The surface this nanobody covered on its target, a globin from an Alphaproteobacteria bacterium, was made of several helices and their connecting loops, with a mixture of hydrophobic, polar and charged side chains. Every binding effect described here, like every structure, was predicted by computation rather than measured.

Target sequence: MNLDPAEKAVLRDSFAALQPYAEQASVEFYETLFELDPRLRGLFRDDLQGQGMRFMTALGLVVGLLDDPQRLQRRLQDLGRAHAAFGLTAQDYQTMSEAFYITLRQTLGPELAPEAGRAWRRAFTMMCEAMLAAGRD

Starting nanobody: QVQLVESGGGLVQAGGSLRLSCAASGSLRSFGIIGWYRQAPGKERELVAAINISTPQTYYADSVKGRFTISRDNAKNTVYLQMNSLKPEDTAVYYCAATGLFDADLYWGQGTQVTVSS

In silico complex, binder last:
Amino acid sequence: MNLDPAEKAVLRDSFAALQPYAEQASVEFYETLFELDPRLRGLFRDDLQGQGMRFMTALGLVVGLLDDPQRLQRRLQDLGRAHAAFGLTAQDYQTMSEAFYITLRQTLGPELAPEAGRAWRRAFTMMCEAMLAAGRD
Amino acid sequence: QVQLVESGGGLVQAGGSLRLSCAASGSLRSFGIIGWYRQAPGKERELVAAINISTPQTYYADSVKGRFTISRDNAKNTVYLQMNSLKPEDTAVYYCAATGLFDADLYWGQGTQVTVSS
Repeated sequence: MNLDPAEKAVLRDSFAALQPYAEQASVEFYETLFELDPRLRGLFRDDLQGQGMRFMTALGLVVGLLDDPQRLQRRLQDLGRAHAAFGLTAQDYQTMSEAFYITLRQTLGPELAPEAGRAWRRAFTMMCEAMLAAGRD
Repeated sequence: QVQLVESGGGLVQAGGSLRLSCAASGSLRSFGIIGWYRQAPGKERELVAAINISTPQTYYADSVKGRFTISRDNAKNTVYLQMNSLKPEDTAVYYCAATGLFDADLYWGQGTQVTVSS
């Protein structure tokens, strides 16, 4: 996992700014995701608020380990193995990345750094690569 | 709060079979995946098999493919692990665990001992 310091700062700042709105943002994320790809609805729990808070906790893990890439890789591998039976594809992760960025932009508006879209897309790509590789182990 | 209870462990000779059960106190549909993990003495817990509660998808570790079969009975809120052709290397405490999509935490049962003698 190899993000530059500016990308890490954008991820930390935007994630911190999102935290006061986490429950609302979680619901908006899943609504946006299901608008982008209705097929994905079958992979989620009925309780979207509860499911969303767990998703935010998982993103918090990633953001919290940005300066410890070996530990981050290991934790993403563990997460990927635990999720192997969901059958997620790289396209599914790209759709999730888009839904998250739309949610982030809607929640933070002009407070969102212009580079945030690129930084979060790159972060999701790195997560996707680590999680999919672990699911094959 | 959902509880998972494992049963079916025991002592068996190499080449034998056991069937483990994981009973959930609530609806299995509260989770996306139920998996079986195992932990041998001195080793880390490892995923053995997992099943999607809503679709036919399953997962098996390479070390158990062709020997173990995971299945579910949603009406009974129960997931099963049929373990055939058991080897001494399969000796471990077996845990049932549940998770949702992107859930960073797993919800563990208490474990059931499987001992395979040579």

Numbering runs sequentially along each chain, not by an antibody scheme. Each mutant was made from, and compared with, the best design so far, called the reference.

## Mutant 1: L101F and A104V

Both mutations enlarged hydrophobic residues in CDR3. The starting nanobody could not be placed reliably on the globin, so its contacts were unknown. The mutant ranked higher and became the reference. F101 settled among target L43, F44, F86, L88 and M96, with a backbone hydrogen bond to target Q51, while V104 lay against target T57 and A58. The ring probably anchored the loop in that hydrophobic cluster, although either mutation may have contributed.

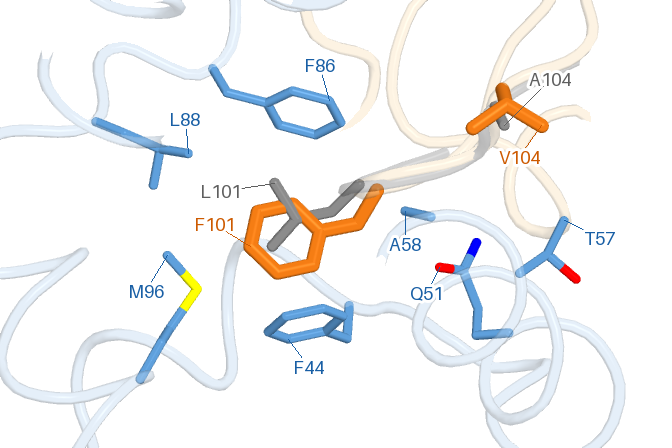
L101F and A104V with target F44, A58, F86 and M96; old side chains are gray, new ones orange and target residues blue. The close-ups each come from a single predicted structure, whose polar contacts are dashed; some don't hold up in repeat predictions, and the text doesn't count them.

## Mutant 2: Y59I, G100T and D103W

Y59 in CDR2 rested on target A84. In CDR3, the G100 backbone hydrogen-bonded to target H83, and D103 formed a salt bridge with target R54. This mutant was predicted to bind far more weakly. It had no dependable pose, perhaps because a bulky indole replaced the charge partner of R54, but the three effects could not be separated.

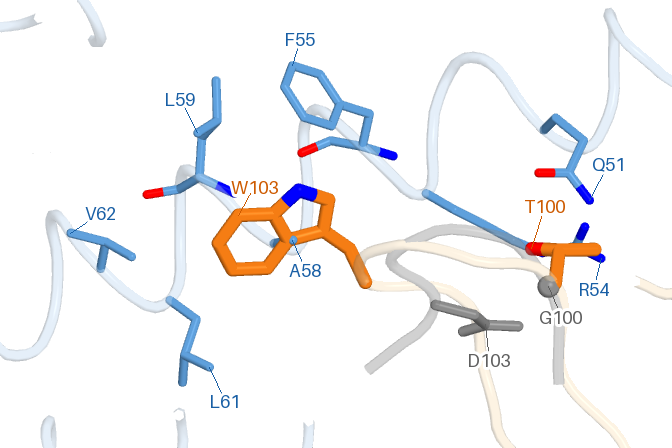
D103W and G100T overlaid on the reference pose, with target R54, F55 and A58.

## Mutant 3: F101R and D103Q

F101 occupied the hydrophobic cluster, and D103 paired with target R54. Changing both was far inferior by the score, and no clear binding mode remained. Burying arginine among nonpolar residues was probably costly, and neutral glutamine could not keep the salt bridge.

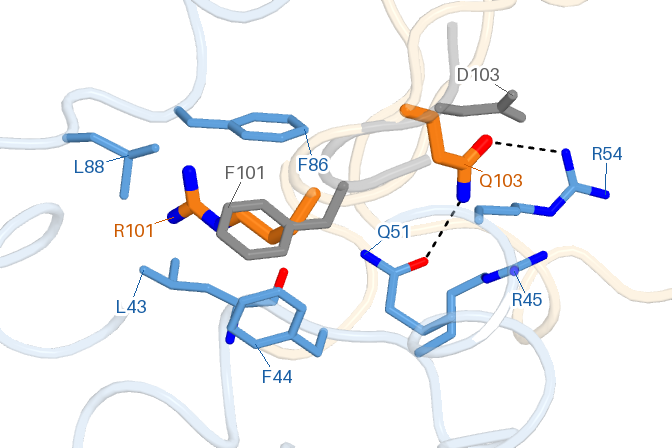
F101R and D103Q with target L43, F44, R54 and F86.

## Mutant 4: S30D, G32A and F101Y

In CDR1, S30 grazed target D47 and G32 grazed target F86, while F101 sat in its cluster. The mutant ranked far lower and could not be placed with confidence. The tyrosine hydroxyl may have lacked room or a partner, though the CDR1 mutations could also have mattered.

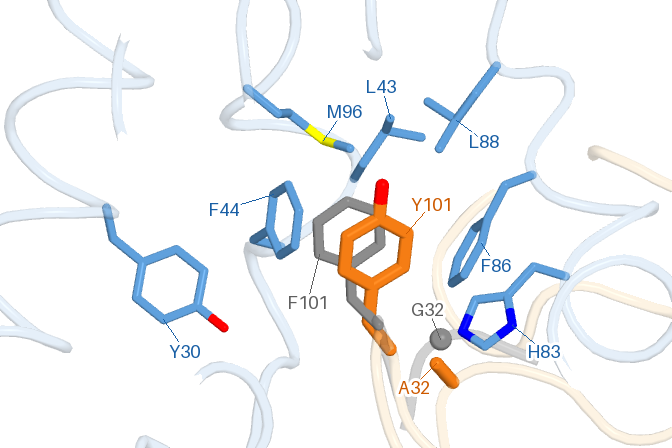
F101Y and G32A with target L43, F44, F86 and M96.

## Mutant 5: F102Y and D103N

F102 in CDR3 touched a second hydrophobic group, target F55, A58, L79, Y93, M96, M127 and M131, and its backbone hydrogen-bonded to target H83. D103 held the salt bridge. These conservative mutations were expected to hurt badly, and no reliable pose emerged. A buried hydroxyl, the lost charge, or both could have been responsible.

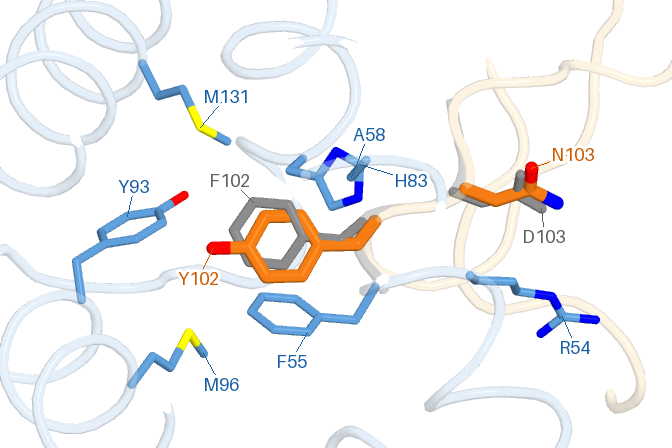
F102Y and D103N with target R54, F55, Y93 and M131.

## Mutant 6: T99W

T99 in CDR3 only brushed target A82 and H83. With tryptophan, the nanobody was predicted to bind more tightly, and it became the reference. W99 lay against A82 and hydrogen-bonded to its backbone. Binder Y59 also reached target R81, and F101 reached H83, while I33 lost its contact with H83, G100 its hydrogen bond, and F102 its contact with target Y93. The new interactions apparently outweighed these losses.

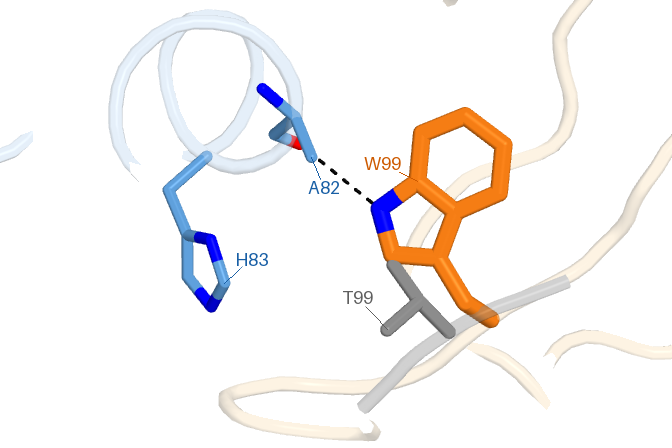
T99W with target A82 and H83.

## Mutant 7: Q57N and F102W

Q57 in CDR2 leaned on target A85, and F102 now touched target F55, A58, L79 and M96. The pair was superior by the score and was carried forward. N57 added a hydrogen bond to the A85 backbone. W102 kept the earlier contacts and extended to target R54, Y93 and M131. A better-positioned amide and a more fully occupied pocket were both plausible reasons.

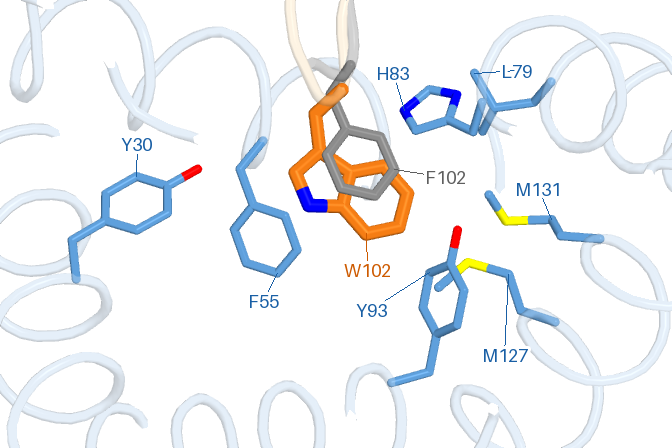
F102W with target F55, L79, Y93 and M131.

## Mutant 8: Y59H, F101I and V104D

Y59 lay on target R81 and A84, F101 in its cluster, and V104 on target T57 and A58. Predicted binding was far worse, with no trustworthy pose. Branched isoleucine may have fitted poorly where a flat ring had been, and aspartate brought charge to a spot that had accommodated methyl groups.

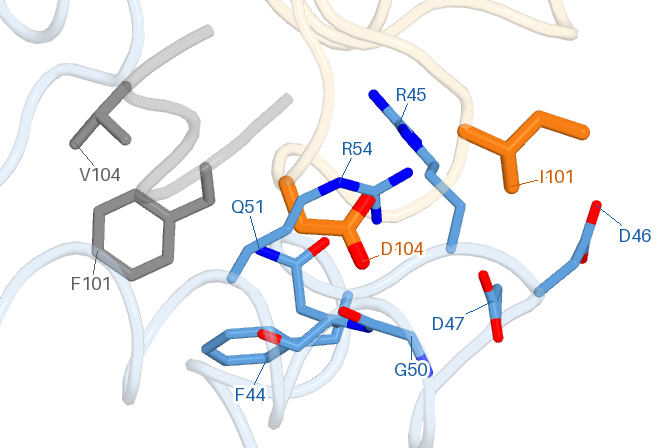
F101I and V104D overlaid on the reference pose, with target F44, Q51 and R54.

## Mutant 9: N52L

N52 in CDR2 hydrogen-bonded to the backbone of target A85. This single mutation ranked far lower. Leucine touched target F86, but the hydrogen bond disappeared, and binder N57 no longer nestled against A85. An added hydrophobic contact seemingly could not replace a polar partner for the target's main chain.

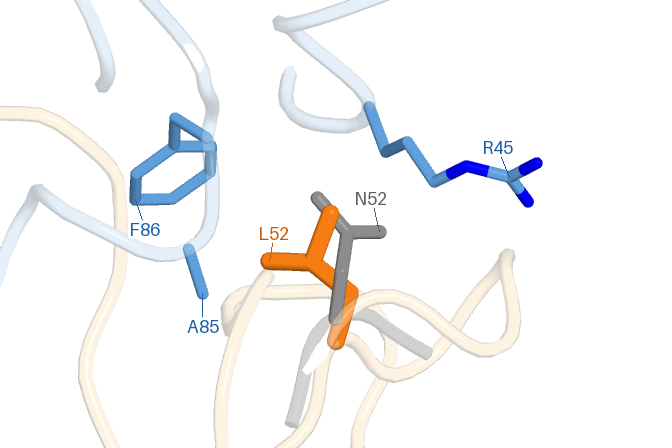
N52L with target R45, A85 and F86.

## Mutant 10: R29H

R29 in CDR1 formed a salt bridge with target D46. The mutant ranked about level with the reference and was not kept. H29 still touched D46, without the ion pair, which suggested that this salt bridge contributed little.

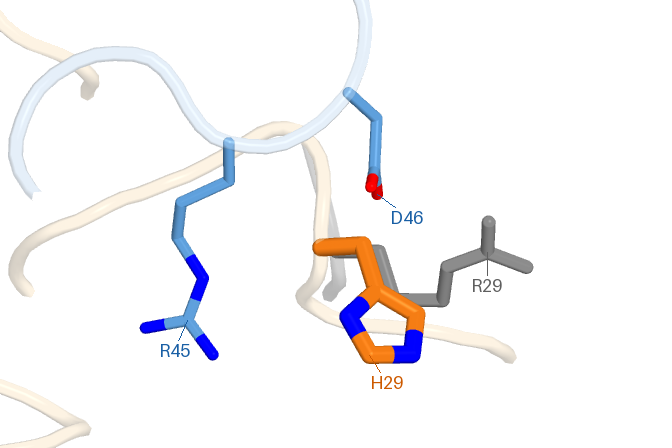
R29H with target R45 and D46.

## Mutant 11: F31Y and S54M

F31 in CDR1 and S54 in CDR2 each skimmed target R45. Predicted binding was essentially unchanged, so the reference stood. Y31 made no consistent contact and M54 remained at the fringe of R45, so both were probably too peripheral to matter.

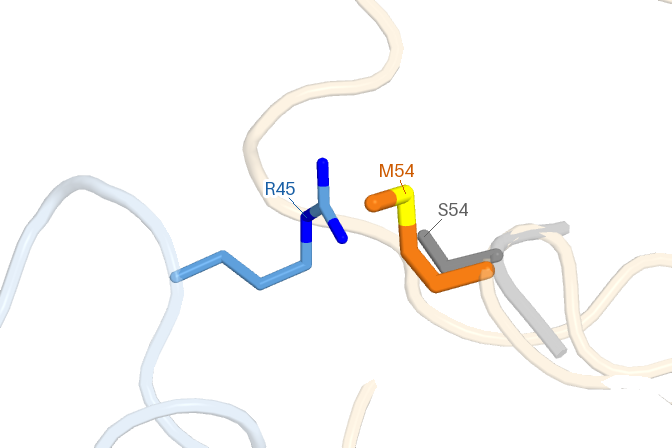
S54M with target R45.

## Mutant 12: I33F and Y59Q

I33 in CDR1 sat against target A85 and F86, and Y59 against target R81 and A84. The combination was far inferior by the score, and its placement was uncertain. Phenylalanine may have crowded the end of that helix, or glutamine may have covered it less well than a ring.

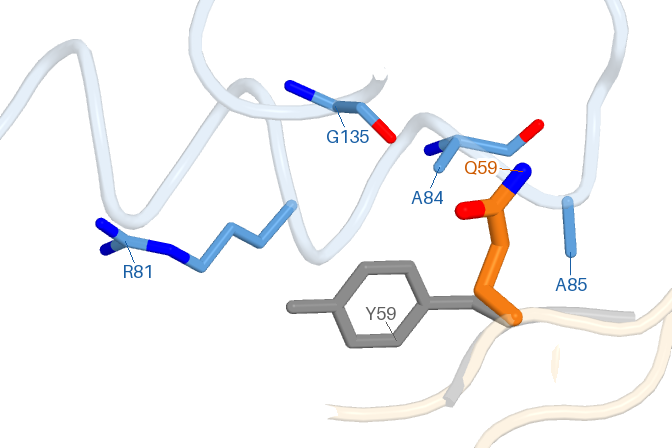
Y59Q overlaid on the reference pose, with target R81, A84 and A85.

## Mutant 13: F101H and D103G

F101 was surrounded by its cluster, now including target H83, and D103 was paired with target R54. The mutant was predicted to bind much more weakly and had no well-defined pose. Histidine was probably too polar for the cluster, while glycine removed the salt bridge and may have loosened the loop.

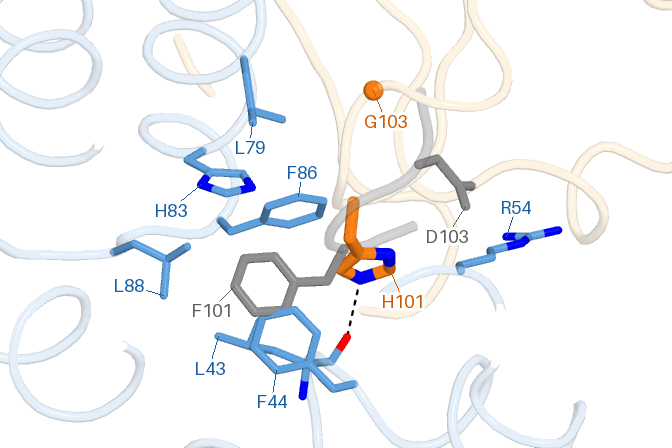
F101H and D103G with target F44, R54, H83 and F86.

## Mutant 14: G32N, G100F and L106P

G32 lightly touched target R45 and F86, G100 grazed F86, and L106 in CDR3 had no lasting contact. Together the mutations were expected to help, and all three entered the reference. N32 hydrogen-bonded to the backbone of target L43 and rested on F86, F100 lay against target R54, and P106 made no steady contact. The new side chains probably used vacant space, and replacing two glycines and adding a proline may have stiffened the loops. No single mutation could be credited.

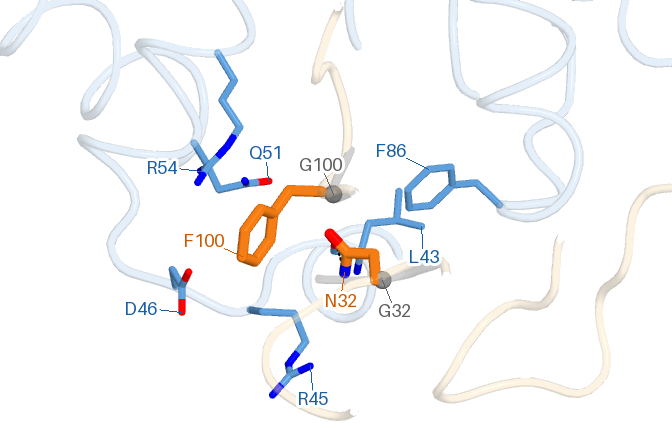
G100F and G32N with target L43, R54 and F86.

## Mutant 15: F101N

F101 contacted target L43, F44, H83, F86, L88 and M96. The asparagine mutant ranked far lower. N101 hydrogen-bonded to target Q51 but kept only F86 from the cluster. Binder N32 lost both its interactions and Y59 lost target R81, although I33 regained H83, and W102 gained F86 and a hydrogen bond to target Y30. Made alone, this mutation gave the clearest evidence that polar contacts could not substitute for the buried ring.

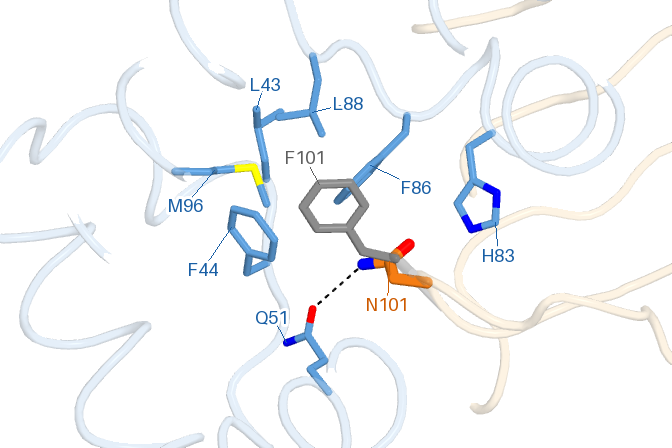
F101N with target L43, F44, Q51 and F86.

## Mutant 16: I33F and Y59S

I33 still touched target A85 and F86, and Y59 target R81 and A84. This mutant was predicted to bind far worse and had no convincing pose. It shared I33F with mutant 12, but both also removed the tyrosine, so crowding and lost ring contacts could not be told apart.

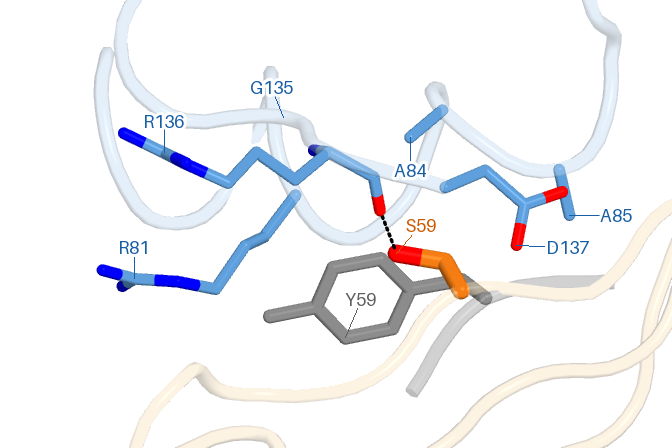
Y59S with target R81, A84 and A85.

## The resulting design

The best design was mutant 14, which ranked far higher than the start and had a confidently predicted interface. It carried G32N, Q57N, T99W, G100F, L101F, F102W, A104V and L106P.

Final sequence: QVQLVESGGGLVQAGGSLRLSCAASGSLRSFNIIGWYRQAPGKERELVAAINISTPNTYYADSVKGRFTISRDNAKNTVYLQMNSLKPEDTAVYYCAAWFFWDVDPYWGQGTQVTVSS

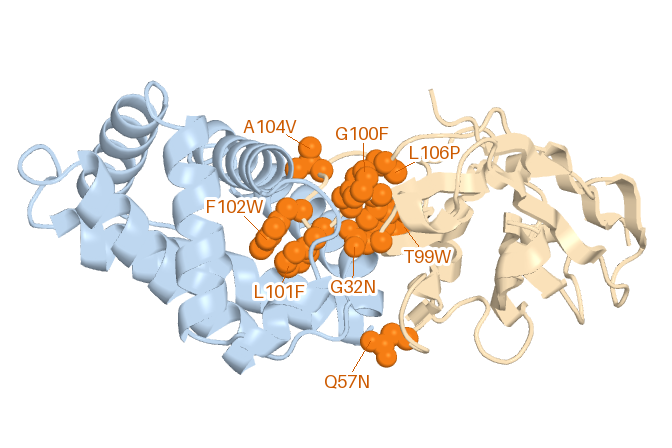
The final complex, with the target pale blue, the binder pale orange and side chains that differ from the start as orange spheres.

## What the predictions favored

The predictions favored an aromatic CDR3 at the center of the interface: phenylalanine at 101 among target L43, F44, F86, L88 and M96, and tryptophan at 102 against target F55, L79, Y93 and M131. Around these, the best design had tryptophan at 99 on target A82, phenylalanine at 100 and aspartate at 103 on target R54, and valine at 104 on target A58.

Outside CDR3, short amides at binder positions 32, 52 and 57 hydrogen-bonded to the target's backbone at L43 and A85. Binder I33, Y59 and framework L47 supplied hydrophobic cover along the target from R81 to F86. The changes tried at binder positions 29, 31 and 54 made little difference.

The clearest things to avoid were a small polar residue at 101 and a nonpolar replacement for N52, each tested alone. Any other departure from F101, removing the charge of D103 or the ring of Y59, and enlarging I33 were also disfavored, though only ever alongside other mutations.